The binder covers a mostly helical surface of an acyl carrier protein from Clostridia, where a short loop leads into a serine and a stretch of hydrophobic side chains, with acidic residues around them. The binder is a nanobody (VHH). All structures and outcomes here are computed, so every statement about binding is a prediction drawn from a modeled interface, not a measurement.

Target sequence: MVGIKGVIQLPESIFAKIKPVLEEQFIFEGELTLKTRFLEDLGADSLDIVQLLSDLEDMFDIKMPPEDLVNIQTVGDIVDYIARHTSPAQ

Starting binder: QVQLVESGGGLVQSGDSLRLSCTASGRIDSGYILGWYRQAPGKRRELVADIYPGDITNYADSVKGRFTISRDNTKDTVYLQMNSLKPEDTAVYYCNAIDLYTRENYWGKGTQVTVSS

Co-folded model of the target and the binder:
Amino acid sequence: MVGIKGVIQLPESIFAKIKPVLEEQFIFEGELTLKTRFLEDLGADSLDIVQLLSDLEDMFDIKMPPEDLVNIQTVGDIVDYIARHTSPAQ
Amino acid sequence: QVQLVESGGGLVQSGDSLRLSCTASGRIDSGYILGWYRQAPGKRRELVADIYPGDITNYADSVKGRFTISRDNTKDTVYLQMNSLKPEDTAVYYCNAIDLYTRENYWGKGTQVTVSS
């Protein structure tokens, strides 16, 4: 009998969900990676950031208060944040 | 319920400096993104600069090194220092404030900046 202790959202799974959102919202050259920076690489302005935050909060059922934004610069940072805030019953 | 009032625009010569100010009617704090956008006739509005929580700043490539955004939360004011002005900087400049808790977005009415050759 194989038991399943819980569902773990791996960073790769979260990135796969976020990637189409970013590709629809931004026009950029090259491949989107975990090292892609929102401001410097995607050219996000403040309106873009607010739209993205709202989309991600709805998609993952999380909150991203202003205090947490100072620590987020790259796609990888968002993926890690979401992983920490969506890991049920660990 | 924040109202934003810009000031400091005007007509200047190429190479001159101007300082724009935007004062909020309500309290703005570290939970706001503050910014400056501009729109020239016949063109789309574009970001000039914004300042994020933690005083992280972002600039359009066309103004980087020439413009500086700053804020003074004790005066509920955001500034744009514009140095080495060029004719292509001619536009209406708009102040923007976004409350990151409520996601409410506020715009000023704009101030005209005209840079002659």

Residues are numbered sequentially along each chain, not by an antibody scheme. At the start, binder I33, Y37, D50, Y52 and I98 surround target S46, while CDR3 extends to target V50, E57, P66 and E67. Each trial makes substitutions in the template, the best binder so far, and is compared with it.

## Trial 1

R103D, in CDR3, is expected to hurt. The arginine lies against target V50 and forms a salt bridge with target E57, whereas the aspartate variant cannot be placed reliably. Putting a negative charge near that glutamate probably turns attraction into repulsion.

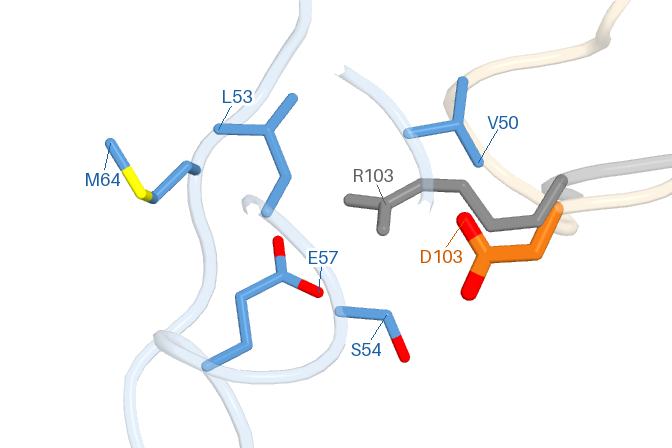
R103D near target V50, L53 and E57, with the old side chain in gray, the new one in orange and target residues in blue. Here and below, any dashes link polar atoms that lie close in one sampled model; the discussion ignores those that don't recur across predictions.

## Trial 2

Y32W/D50S is computed to be favorable and becomes the template. In CDR1, neither aromatic residue at position 32 keeps steady contact with the target. In CDR2, D50 hydrogen-bonds to the backbone of target S46, which the new serine only grazes. Removing a charge near an acidic surface may outweigh the lost bond, but neither substitution can be credited alone.

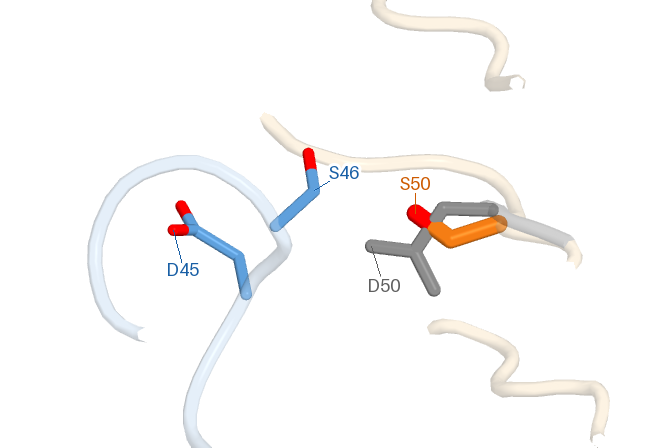
D50S beside target D45 and S46.

## Trial 3

I56G, in CDR2, is predicted to be very harmful. A light touch on target L39 disappears, and binder framework residues Y37 and W107 lose their packing against target L47. Glycine may loosen the backbone and shift how the binder sits.

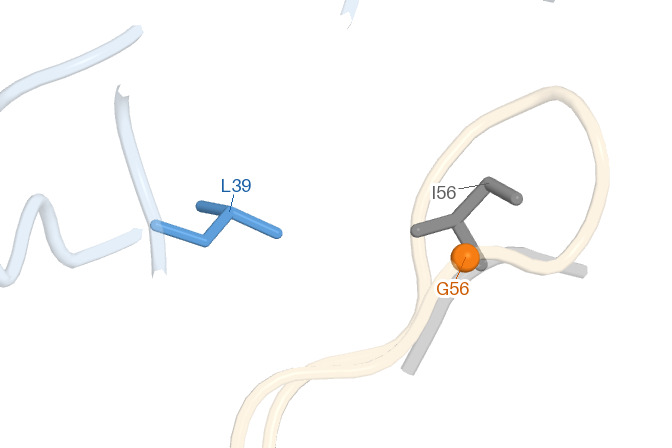
I56G beside target L39.

## Trial 4

S50G is computed to be unfavorable. The faint contact with target S46 goes, as does packing by binder Y37 and W107 on target L47 and by binder Y52 on target I49. New contacts, from binder I33 to target I49 and binder N96 to target S46, apparently do not compensate. Serine may help position its neighbors.

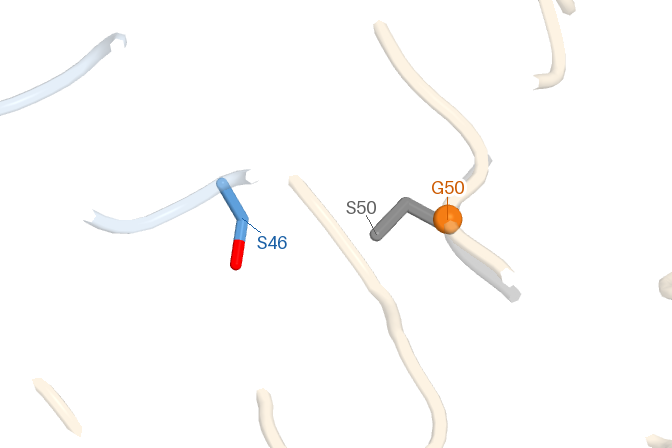
S50G next to target S46.

## Trial 5

In CDR3, Y101A is expected to hurt substantially. Tyrosine rests against target P66 and E67 and hydrogen-bonds to the glutamate, while alanine just reaches the proline. Losing both the ring and its hydroxyl is the likely cost.

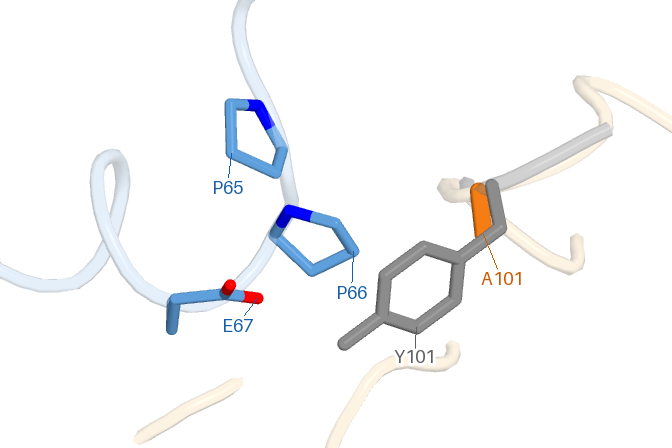
Y101A with target P65, P66 and E67.

## Trial 6

I33L/P53I, spanning CDR1 and CDR2, is computed to be strongly unfavorable. In the template, I33 meets target S46 and P53 meets target P66, but the variant has no dependable bound model. Altered branching or the loss of proline's rigidity could be responsible, and the trial does not separate them.

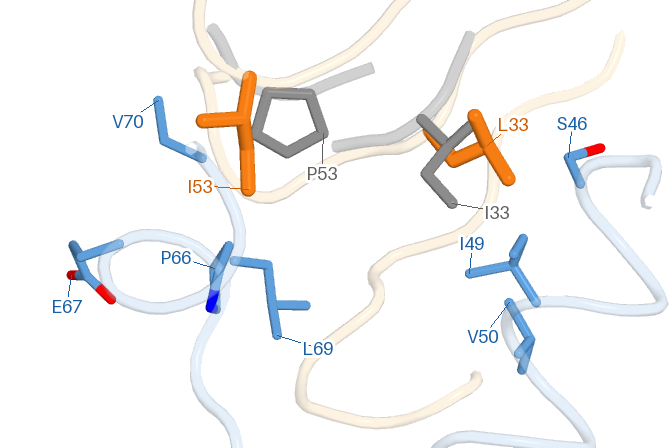
I33L/P53I laid onto the earlier design's pose, near target S46, I49, P66 and V70.

## Trial 7

Y52K, in CDR2, is predicted to be highly harmful. The tyrosine contacts target L39, S46 and I49 and hydrogen-bonds to the serine's backbone. With lysine, the binder's placement becomes uncertain, probably because a flexible, charged chain cannot replace a broad ring on this partly hydrophobic patch.

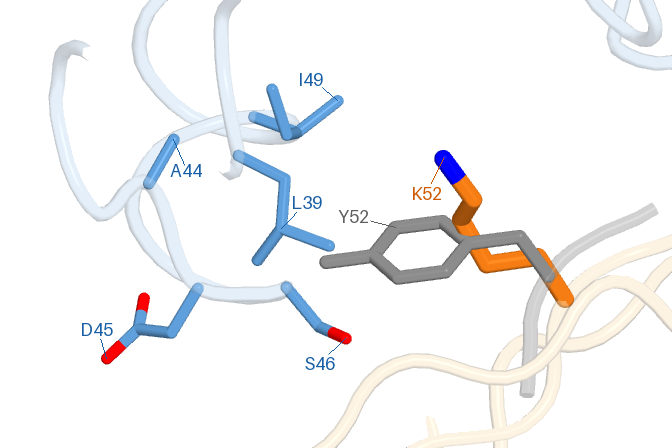
Y52K among target L39, S46 and I49.

## Trial 8

Y101K is expected to hurt. Lysine only brushes target P66, giving up the tyrosine's packing and its hydrogen bond to target E67. No salt bridge appears despite the nearby acid, which suggests that fit matters more here than opposite charge.

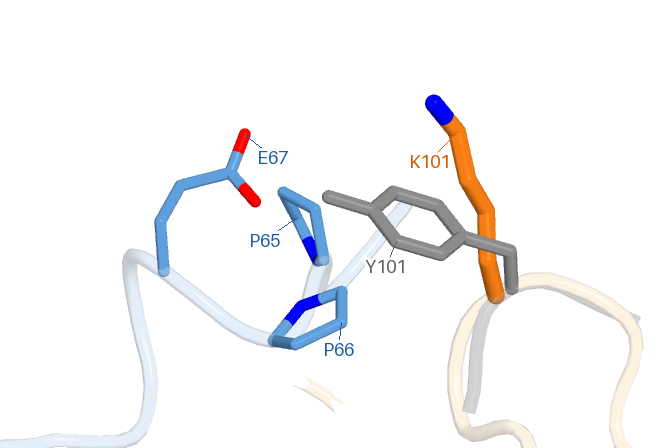
Y101K with target P65, P66 and E67.

## Trial 9

G54M, in CDR2, is computed to be very unfavorable. Glycine sits just within reach of target V70, and with methionine no convincing bound arrangement emerges. The loop may lack room for a side chain or need a backbone shape that favors glycine.

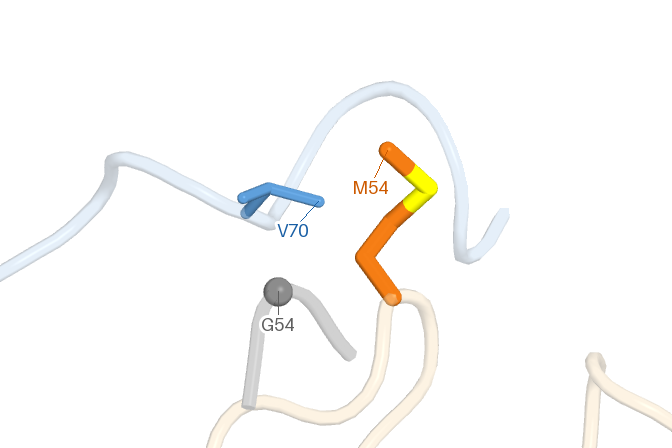
G54M beside target V70.

## Trial 10

In CDR1, I33H is predicted to be severely harmful. Isoleucine packs against target S46, while the histidine variant cannot be positioned with confidence. A flat, polar ring seems ill suited to the space that the branched hydrocarbon fills.

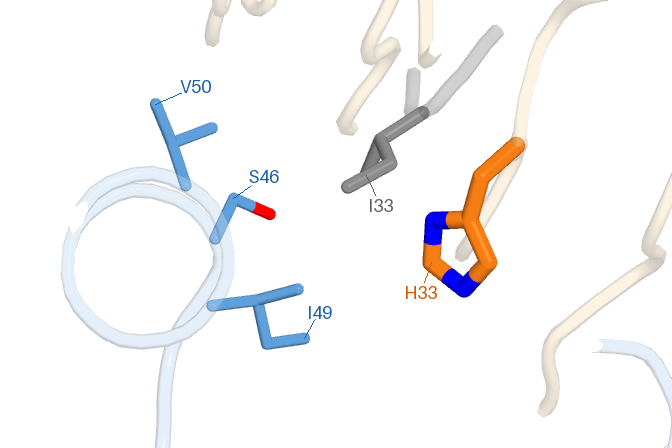
I33H near target S46, I49 and V50.

## Trial 11

R103K is expected to help and is carried forward. Lysine keeps the salt bridge with target E57 and lies against target V50, where the template's arginine meets target L53. Binder Y37 also gains a hydrogen bond to the backbone of target S46. Together with R103D, this suggests that the position needs positive charge, which lysine may present with a better fit.

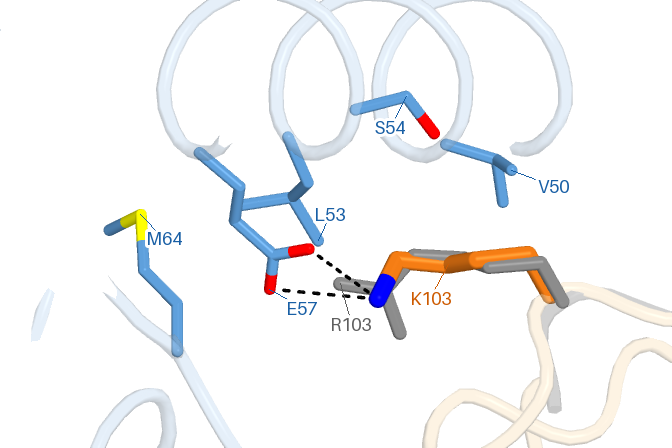
R103K near target V50, L53 and E57.

## Trial 12

I33E is computed to be strongly unfavorable. Glutamate trades packing on target S46 for a hydrogen bond to it, while binder Y37 loses its own bonds to that serine and its contact with target D45. Binder I98 and K103 gain packing, but apparently too little to offset disturbing the tyrosine and placing an acid in the interface.

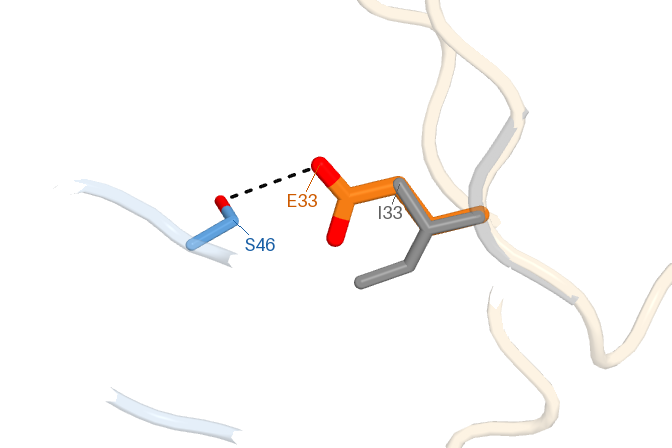
I33E at target S46, with the old binder laid onto the new pose.

## Trial 13

P53F is expected to hurt greatly. Proline lightly touches target P66 and V70, whereas phenylalanine packs against both and against target L69. Other contacts form too, but binder Y52 loses its packing on target S46. Proline may hold CDR2 in a shape worth more than the added surface.

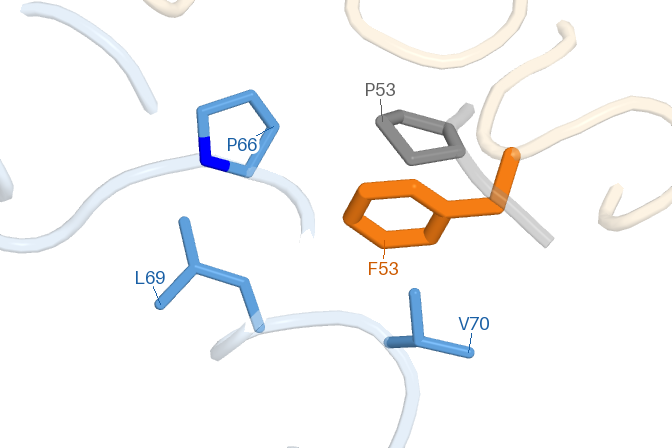
P53F against target P66, L69 and V70.

## Trial 14

I33Y/Y52F is predicted to be very harmful. The new tyrosine reaches target I49 as well as S46, but the phenylalanine moves from target L39, S46 and I49 to L69, without the backbone hydrogen bond. Binder Y37 loses a bond to target S46 and packing on target L47, and binder L47 parts from target D45. Added bulk, the missing hydroxyl or both could drive this rearrangement.

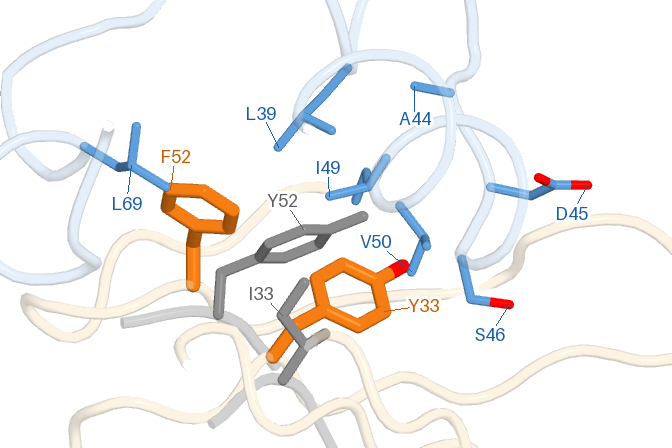
I33Y/Y52F among target L39, S46, I49 and L69.

## Trial 15

G54T is computed to be highly unfavorable. Threonine makes fuller contact with target V70 than glycine does, but binder Y52 no longer packs against target S46. As with methionine, a side chain here may distort CDR2.

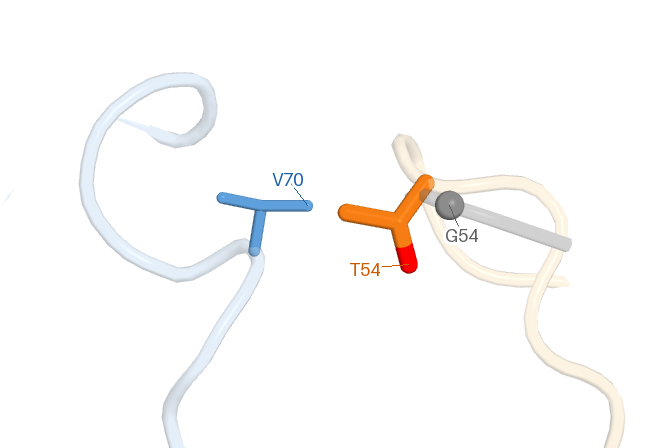
G54T beside target V70.

## Trial 16

I98L, in CDR3, is expected to hurt severely. Isoleucine lies against target S46 and V50, and its isomer yields no trustworthy placement. Since size and hydrophobicity hardly change, the position of the branch probably matters.

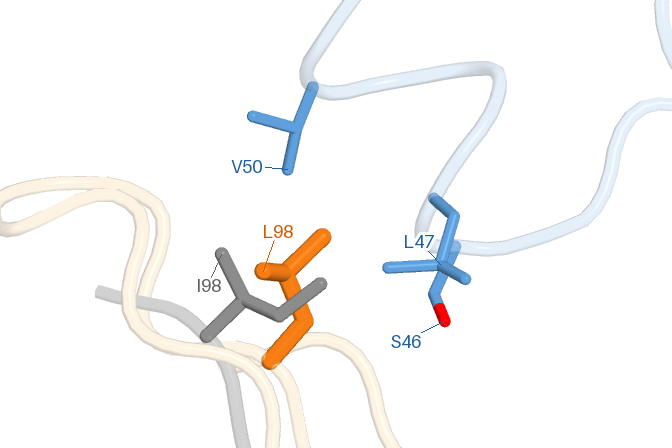
I98L near target S46, L47 and V50.

## Trial 17

G54I is predicted to be very harmful. Isoleucine turns the glancing contact with target V70 into packing, but binder Y37 loses its bond to the backbone of target S46, and binder N58 leaves target L39. Methionine, threonine and isoleucine all fare badly, pointing to a need for glycine's small size or backbone freedom.

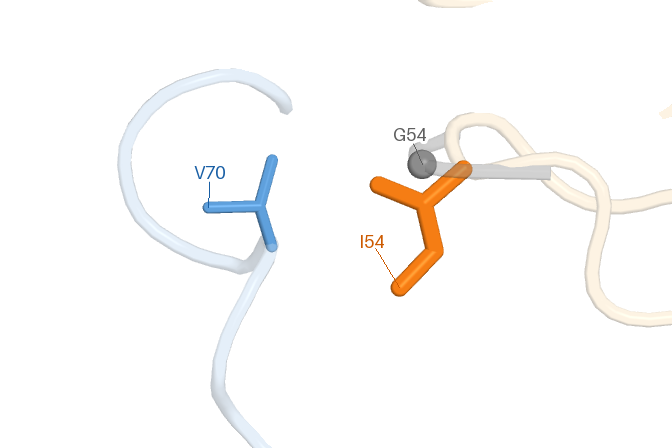
G54I beside target V70.

## Trial 18

N105I, in CDR3, is computed to be favorable and is kept. Asparagine only skims target L47, whereas isoleucine packs against target L47 and V50, and binder K103 gains contact with target L53. A nonpolar side chain plausibly suits this hydrophobic helix face better than an amide.

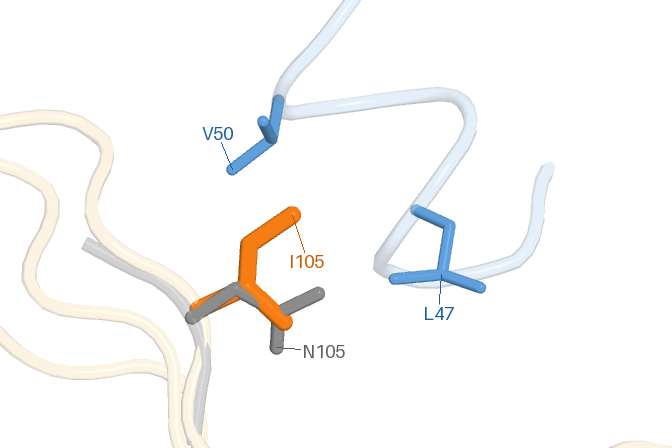
N105I against target L47 and V50.

## Final design and target preferences

The best design carries Y32W/D50S/R103K/N105I. It is computed to be far more favorable than the start, and its interface is modeled with confidence.

Final binder: QVQLVESGGGLVQSGDSLRLSCTASGRIDSGWILGWYRQAPGKRRELVASIYPGDITNYADSVKGRFTISRDNTKDTVYLQMNSLKPEDTAVYYCNAIDLYTKEIYWGKGTQVTVSS

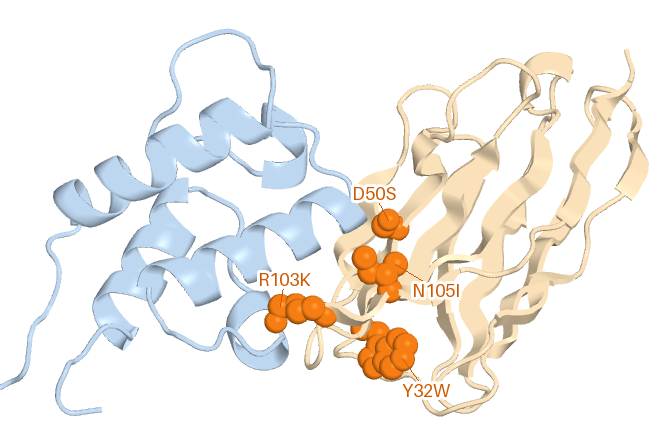
The whole final complex, with the target in pale blue, the binder in pale orange and side chains that differ from the start as orange spheres.

The predictions favor a binder that closely surrounds target S46, with tyrosines at binder positions 37 and 52 for hydrogen bonds and isoleucines at 33 and 98 for packing. In CDR2 they favor keeping P53, G54 and I56, perhaps for loop shape, and serine over glycine at 50. The gain from that serine over aspartate cannot be separated from Y32W.

Along the target's helices, the predictions favor a hydrophobic residue at binder position 105 against target L47 and V50, lysine at 103 opposite target E57, and tyrosine at 101 over target P66 and E67. They disfavor acids at binder positions 33 and 103, the loss of the rings at 52 and 101, and added bulk at 53 or 54, where new contacts come at the expense of those around target S46.